The target was a bL12 family ribosomal protein from Candidatus Hodgkinia cicadicola. Its binding site was a mostly helical surface, with isoleucine and leucine side chains set among lysines, asparagines and acidic residues.

Target sequence: MIIGLRVTELMELIKLLELTWNTDTKVQTDQNHHVDLVNNKRYNVRLISIGKNKINVIKEIKNLLNIGLKESKDFIEVLPKMIKEQIERHEADTIKKKFELLDATIEIL

Starting design, an 86-residue minibinder: SKRELKAIKKYFKAFLRNYIRFQRKQGEDTQELEDYVYLLDDDTFDDIQNILNMVDSVLDEIPPEDTTYKAILKALKRYAKALAAA

The two are predicted to dock like this:
Amino acid sequence: MIIGLRVTELMELIKLLELTWNTDTKVQTDQNHHVDLVNNKRYNVRLISIGKNKINVIKEIKNLLNIGLKESKDFIEVLPKMIKEQIERHEADTIKKKFELLDATIEIL
Amino acid sequence: SKRELKAIKKYFKAFLRNYIRFQRKQGEDTQELEDYVYLLDDDTFDDIQNILNMVDSVLDEIPPEDTTYKAILKALKRYAKALAAA
Repeated sequence: MIIGLRVTELMELIKLLELTWNTDTKVQTDQNHHVDLVNNKRYNVRLISIGKNKINVIKEIKNLLNIGLKESKDFIEVLPKMIKEQIERHEADTIKKKFELLDATIEIL
Repeated sequence: SKRELKAIKKYFKAFLRNYIRFQRKQGEDTQELEDYVYLLDDDTFDDIQNILNMVDSVLDEIPPEDTTYKAILKALKRYAKALAAA
């Protein structure tokens, strides 16, 4: 029997997921139920511009690509550029929200 | 002004170099702090708001127990904000 996660811990994790979803997905879940009927499309994410908050976009690139801070600065000097490829829609949307909070522009392809 | 911006960058670099020295004595990895010094030398960060954003980024990375270093950097931030408002 696998003992890495107790039932109570699993229930707590589910509760946390439901709480985070209720603020964003309450309406969208009802409208997007047909997603299961659509193909399992993969998406690419392209960073178009960084906006005025340069250091925080650089830090987000560092964390996303798991590279150094200097390398991340060099990365954003050559935009537009692909930052993730062949990912699921919810991951792409999460990335887009993070960067748009920093006043950056993201394109999902 | 340009002179005041230059002074803020000078003080911030001096802080970073001092904190790097402290962290090396503690056996900590200092590469990211060194990268901040590199970024400060770049013309991309020659405006006060980007410098303030960088100060905030470094503040967030200083552990809460390093209270003296957090206090010094917070003082630098207050100084830089006052100059930005003038």

All structures and binding effects described here were computed, and none was measured.

In the starting model, the binder's second helix lay against target L69, K70 and K73, while the following loop and third helix met the stretch from target N53 to K59. Each trial mutated the working design, meaning the best binder so far.

## Trial 1: Y36F+L39Y

The Y36F+L39Y variant was predicted to bind far worse than the start. In the binder's second helix, Y36 had rested on target I55 and L69, and L39 on L69 and K73. The mutations removed one hydroxyl and introduced a larger, hydroxyl-bearing side chain nearby. The variant could not be placed reliably, so its contacts were unknown.

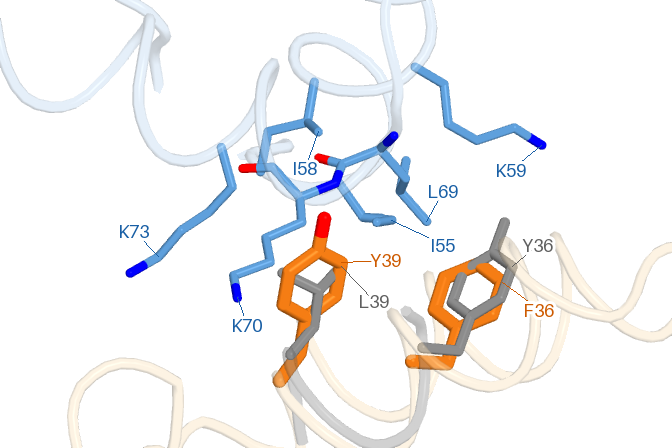
Y36F+L39Y overlaid on the earlier pose near target I55, L69 and K73, with old side chains gray, new ones orange and target residues blue. Only one of the repeated predictions is pictured each time, with dashes for its possible hydrogen bonds; a bond that most other predictions lack is treated as absent in the text.

## Trial 2: D42Y+F45H

Predicted affinity was much lower with D42Y+F45H. In the binder's loop, D42 had formed a salt bridge with target K73, and F45 had covered target K54, I55 and I58. No dependable pose emerged. Losing the charge, making the ring more polar, or both could have been responsible.

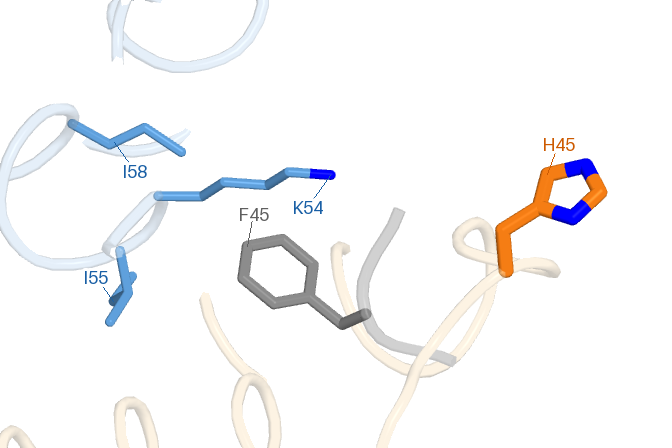
F45H superimposed on the earlier pose beside target K54, I55 and I58.

## Trial 3: D35E+Y36F

With D35E+Y36F, the modelled interaction got weaker. Binder D35 had touched target L69 and hydrogen-bonded to the backbone of K70. Glutamate kept the charge but may have been too long for that bond. With the pose uncertain and binder Y36 also changed, the cause remained open.

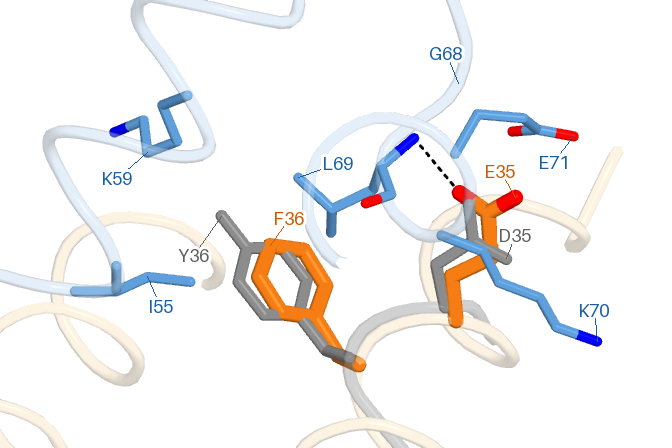
D35E+Y36F near target I55, L69, K70 and E71.

## Trial 4: L39E+N53L

L39E+N53L was predicted to destabilize the complex severely. It put a charge where binder L39 had met target L69 and K73, and removed the third-helix amide through which binder N53 had hydrogen-bonded to target N53. Either reversal of polarity was plausibly costly, although the variant had no reliable pose to inspect.

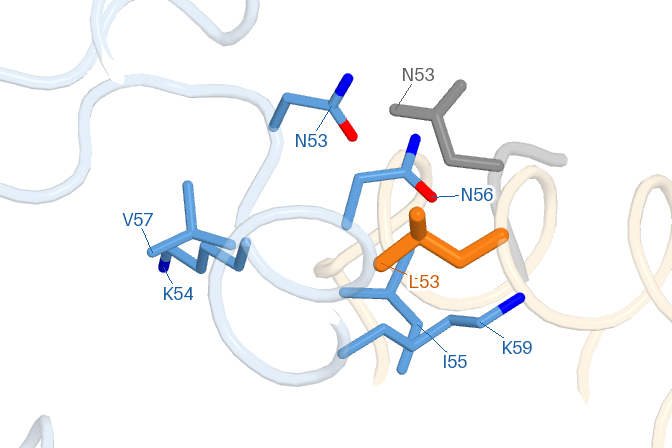
N53L laid onto the earlier pose among target N53, I55 and N56.

## Trial 5: F45M+E61N

F45M+E61N left predicted affinity about the same and was not kept. Binder M45 still touched target K54 but lacked the ring's contacts with I55 and I58. In the third helix, N61 gave up the salt bridge from E61 to target K59. These losses suggested that neither the ring nor that bridge was indispensable.

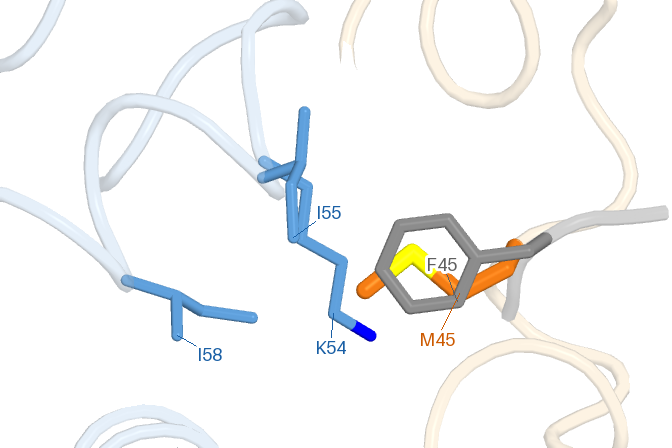
F45M beside target K54, I55 and I58.

## Trial 6: Y36L+L39Y

The modelled interaction became far weaker with Y36L+L39Y. Ring and branched side chain traded places over target I55, L69 and K73, and no trustworthy pose remained. The similar result in trial 1 cast suspicion on the shared L39Y, but binder Y36 had been replaced both times.

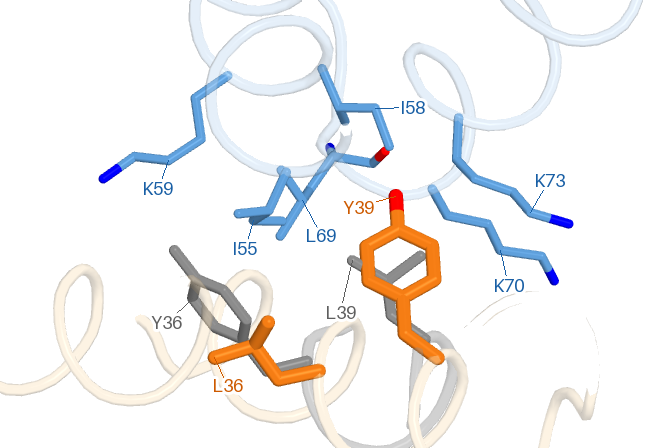
Y36L+L39Y overlaid on the earlier pose near target I55, L69 and K73.

## Trial 7: E32W+Y36E

A binder carrying E32W+Y36E was predicted to bind much worse. Its E32, in the second helix, had only grazed target K62 and L69, whereas Y36 had lain against I55 and L69. A carboxylate probably suited that nonpolar patch poorly, though without a settled pose the bulky tryptophan could not be excluded as a cause.

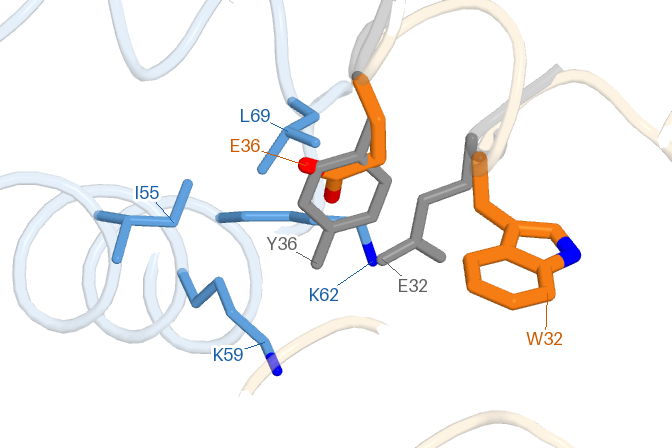
E32W+Y36E placed on the earlier pose with target I55, K59, K62 and L69.

## Trial 8: D35A+Y36E

D35A+Y36E lowered predicted affinity sharply. Alanine could not reproduce the hydrogen bond from binder D35 to the backbone of target K70, and glutamate again replaced the ring facing target I55 and L69. The pose was unresolved, and neither mutation was tested alone.

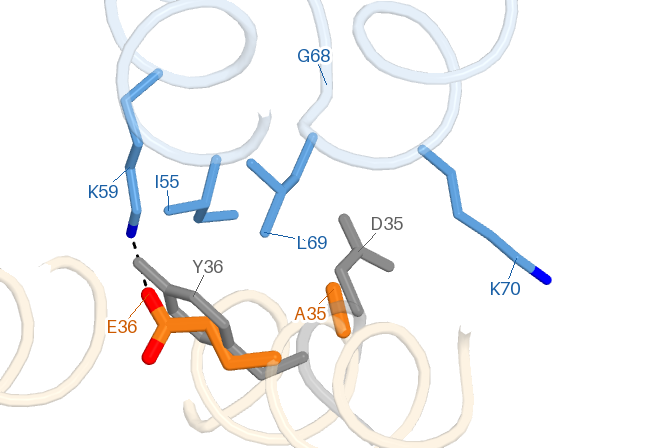
D35A+Y36E near target I55, L69 and K70.

## Trial 9: F45D+E61N

F45D+E61N was predicted to destabilize the complex, so the start remained the working design. Because this variant differed from that of trial 5 only at binder position 45, the drop pointed to aspartate. Its placement was uncertain, but a short, charged group probably could not replace nonpolar packing beside target K54, I55 and I58.

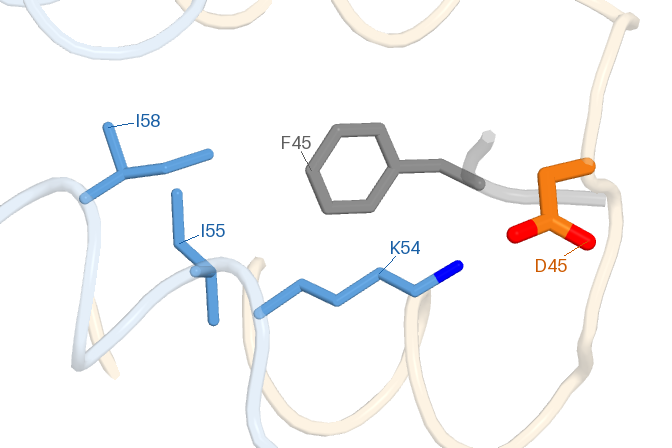
F45D superimposed on the earlier pose next to target K54, I55 and I58.

## Trial 10: T44K+N53Q

T44K+N53Q was predicted to bind far better and became the working design. In the binder's loop, T44 had scarcely reached the target, whereas K44 formed a salt bridge with target E77 and a hydrogen bond from its own backbone to target K54. Binder Q53 retained the hydrogen bond to target N53, packed against N53, I55 and N56, and bonded to the backbone of the latter two, presumably helped by its extra methylene.

Elsewhere, binder E32 gained a salt bridge with target K62, and binder Y38 and F45 settled against target K73. The improvement could not be assigned to either mutation alone.

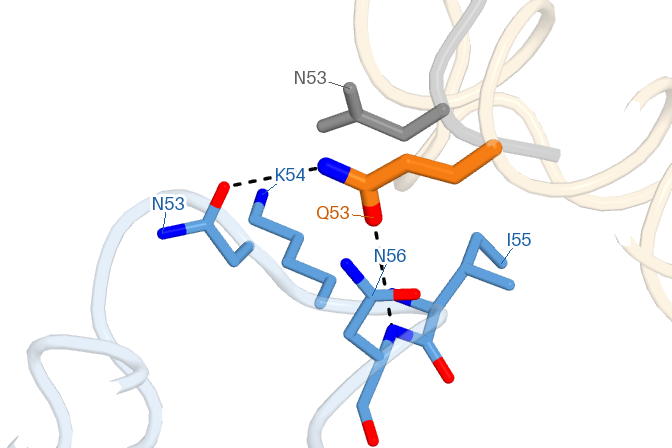
N53Q among target N53, K54, I55 and N56.

## Trial 11: S57G+I72K

Predicted affinity was higher with S57G+I72K, and both mutations were carried forward. Binder S57, in the third helix, had touched and hydrogen-bonded to target K59, which glycine only brushed. Position 72, in the binder's fourth helix, made no lasting target contact before or after. The contacts did not explain the gain.

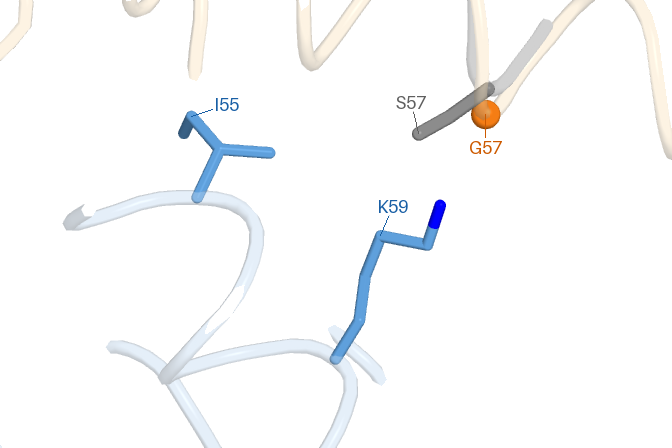
S57G near target I55 and K59.

## Trial 12: Q31R+E61D

Q31R+E61D weakened the modelled interaction. Neither binder position held a steady target contact in either form, as E61 had by then lost its bridge to target K59. An indirect effect on charge balance or helix stability was possible, but the contacts offered no explanation.

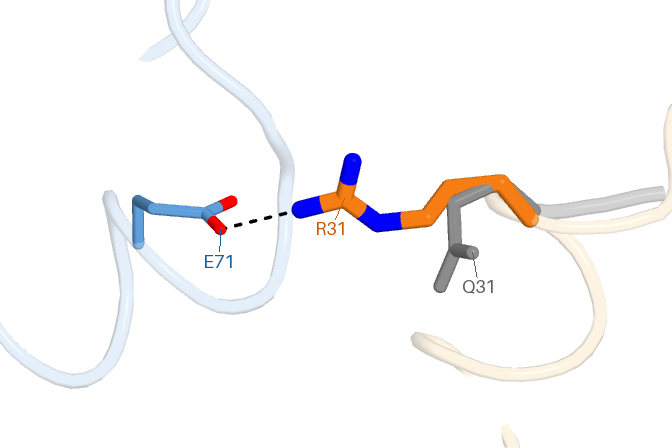
Q31R shown with target E71.

## Trial 13: F12M+L39F

The F12M+L39F variant was predicted to bind about equally well and was not adopted. Binder position 12, in the first helix, did not engage the target. F39 kept leucine's contacts with target I55, L69 and K73 and added K70. Meanwhile, binder D60 gained a salt bridge to target K59, binder D35 no longer sat close to target E71, and binder Y38 lost hydrogen bonds to target K73 and D74. A ring evidently fitted at position 39 in this background, so bulk alone was an unlikely explanation for the L39Y results.

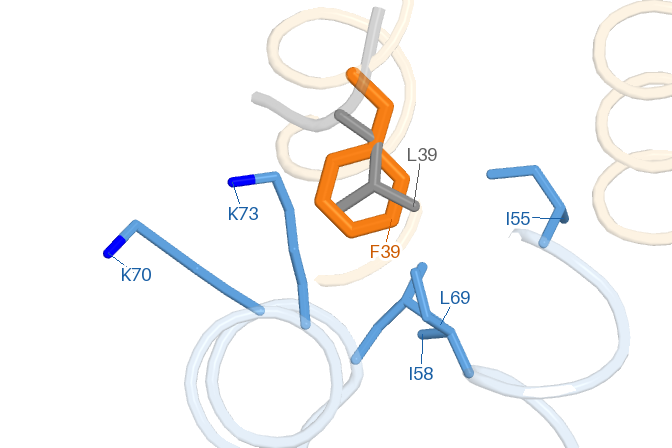
L39F among target I55, L69, K70 and K73.

## Trial 14: D35V+N50V

D35V+N50V was predicted to destabilize the complex greatly. Binder N50, in the third helix, had hydrogen-bonded to the backbone of target K52, K54 and I55, as binder D35 had to that of K70. Valine side chains could make none of these bonds, a likely reason for the decline, although no reliable pose was available.

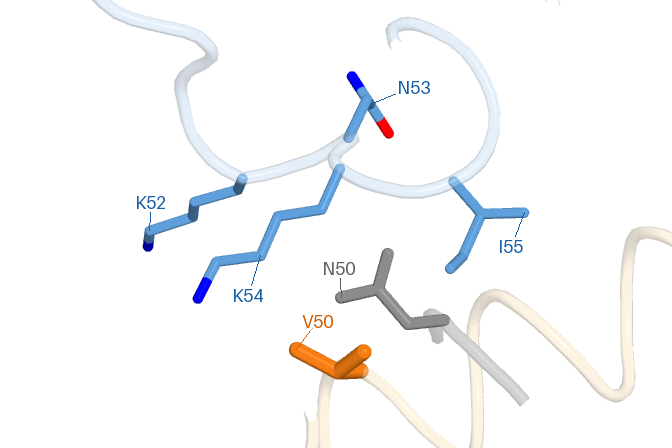
N50V beside target K52, N53, K54 and I55.

## Trial 15: F45Y+Q49I

The modelled interaction got stronger with F45Y+Q49I, which entered the working design. Binder Y45 preserved the ring's packing on target K54, I55, I58 and K73 and added a hydrogen bond to E77. In the third helix, I49 lost glutamine's hydrogen bond to target N53 and only skimmed K52 and N53. The new hydroxyl was a plausible source of the gain, but its effect was not isolated.

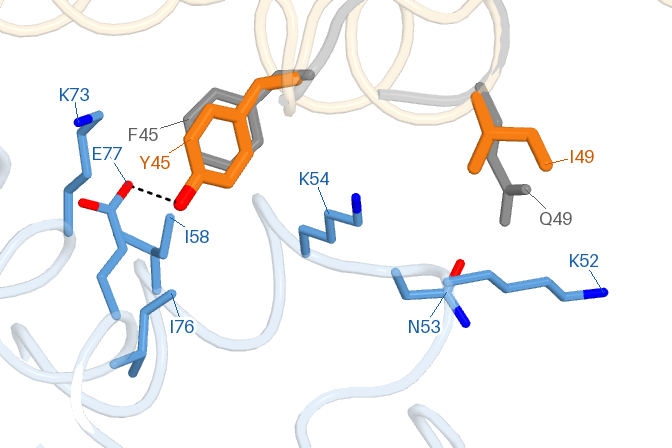
F45Y+Q49I with target K52, N53, K54, I58, K73 and E77.

## Trial 16: E32W+N50W

With E32W+N50W, predicted affinity fell steeply. The mutations removed the binder carboxylate paired with target K62 and the amide that had gripped the backbone of target K52, K54 and I55. No convincing pose was found. Together with trial 14, this suggested a need for a compact polar residue at binder position 50, though both trials included another mutation.

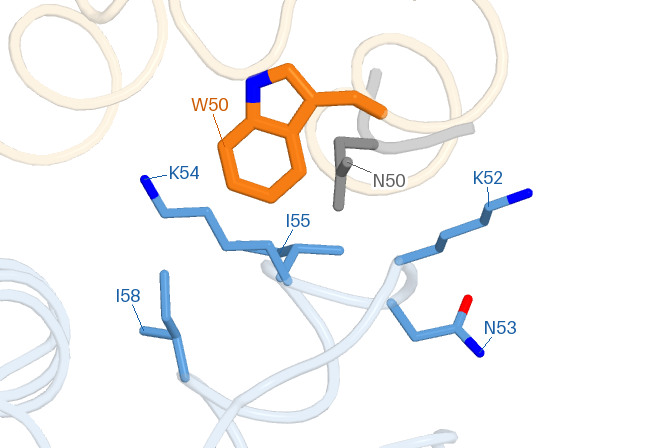
N50W near target K52, K54, I55 and I58.

## Trial 17: E32Y+K44T

E32Y+K44T was predicted to bind worse and was set aside. Binder Y32 had no persistent contact to replace the bridge to target K62, and T44 lost the bridge to target E77 while hardly reaching K54. Binder D35 also lost its hold on target K70. Lost charge pairing probably contributed, in shares that could not be separated.

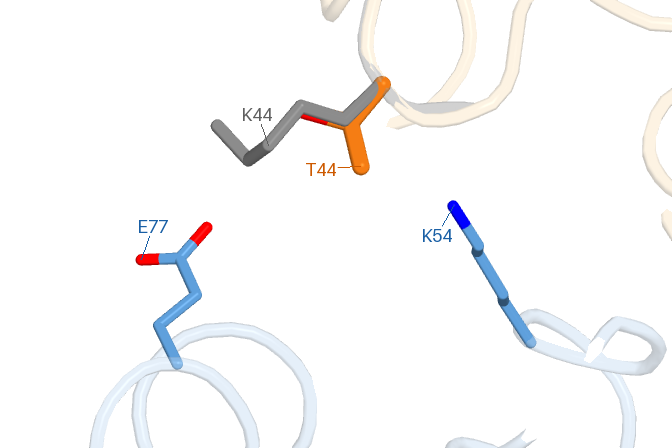
K44T beside target K54 and E77.

## The final design

The best design overall came from trial 15 and carried T44K+F45Y+Q49I+N53Q+S57G+I72K. It was predicted to bind far better than the start, with a confidently modelled interface.

Final sequence: SKRELKAIKKYFKAFLRNYIRFQRKQGEDTQELEDYVYLLDDDKYDDIINILQMVDGVLDEIPPEDTTYKAKLKALKRYAKALAAA

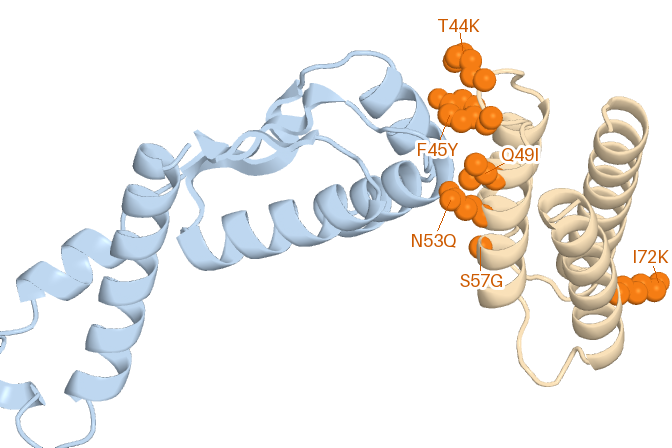
The whole final complex, with the target pale blue, the binder pale orange and side chains that differed from the start as orange spheres.

The predictions favored a binder that covered target I55, I58 and L69 with nonpolar or aromatic side chains: Y36, leucine or phenylalanine at 39, Y45 and M54. Around these, they favored polar groups that reached the target backbone, namely binder D35, N50 and Q53. Complementary charges completed the site, with binder E32, D42 and K44 paired to target K62, K73 and E77, respectively, and the Y45 hydroxyl also reaching E77.

The clearest thing to avoid was aspartate at binder position 45. Predicted affinity also fell in every variant that replaced binder E32, D35, Y36, D42 or N50, or put tyrosine or glutamate at 39. Because mutations came in pairs, these preferences remained inferences about the individual positions.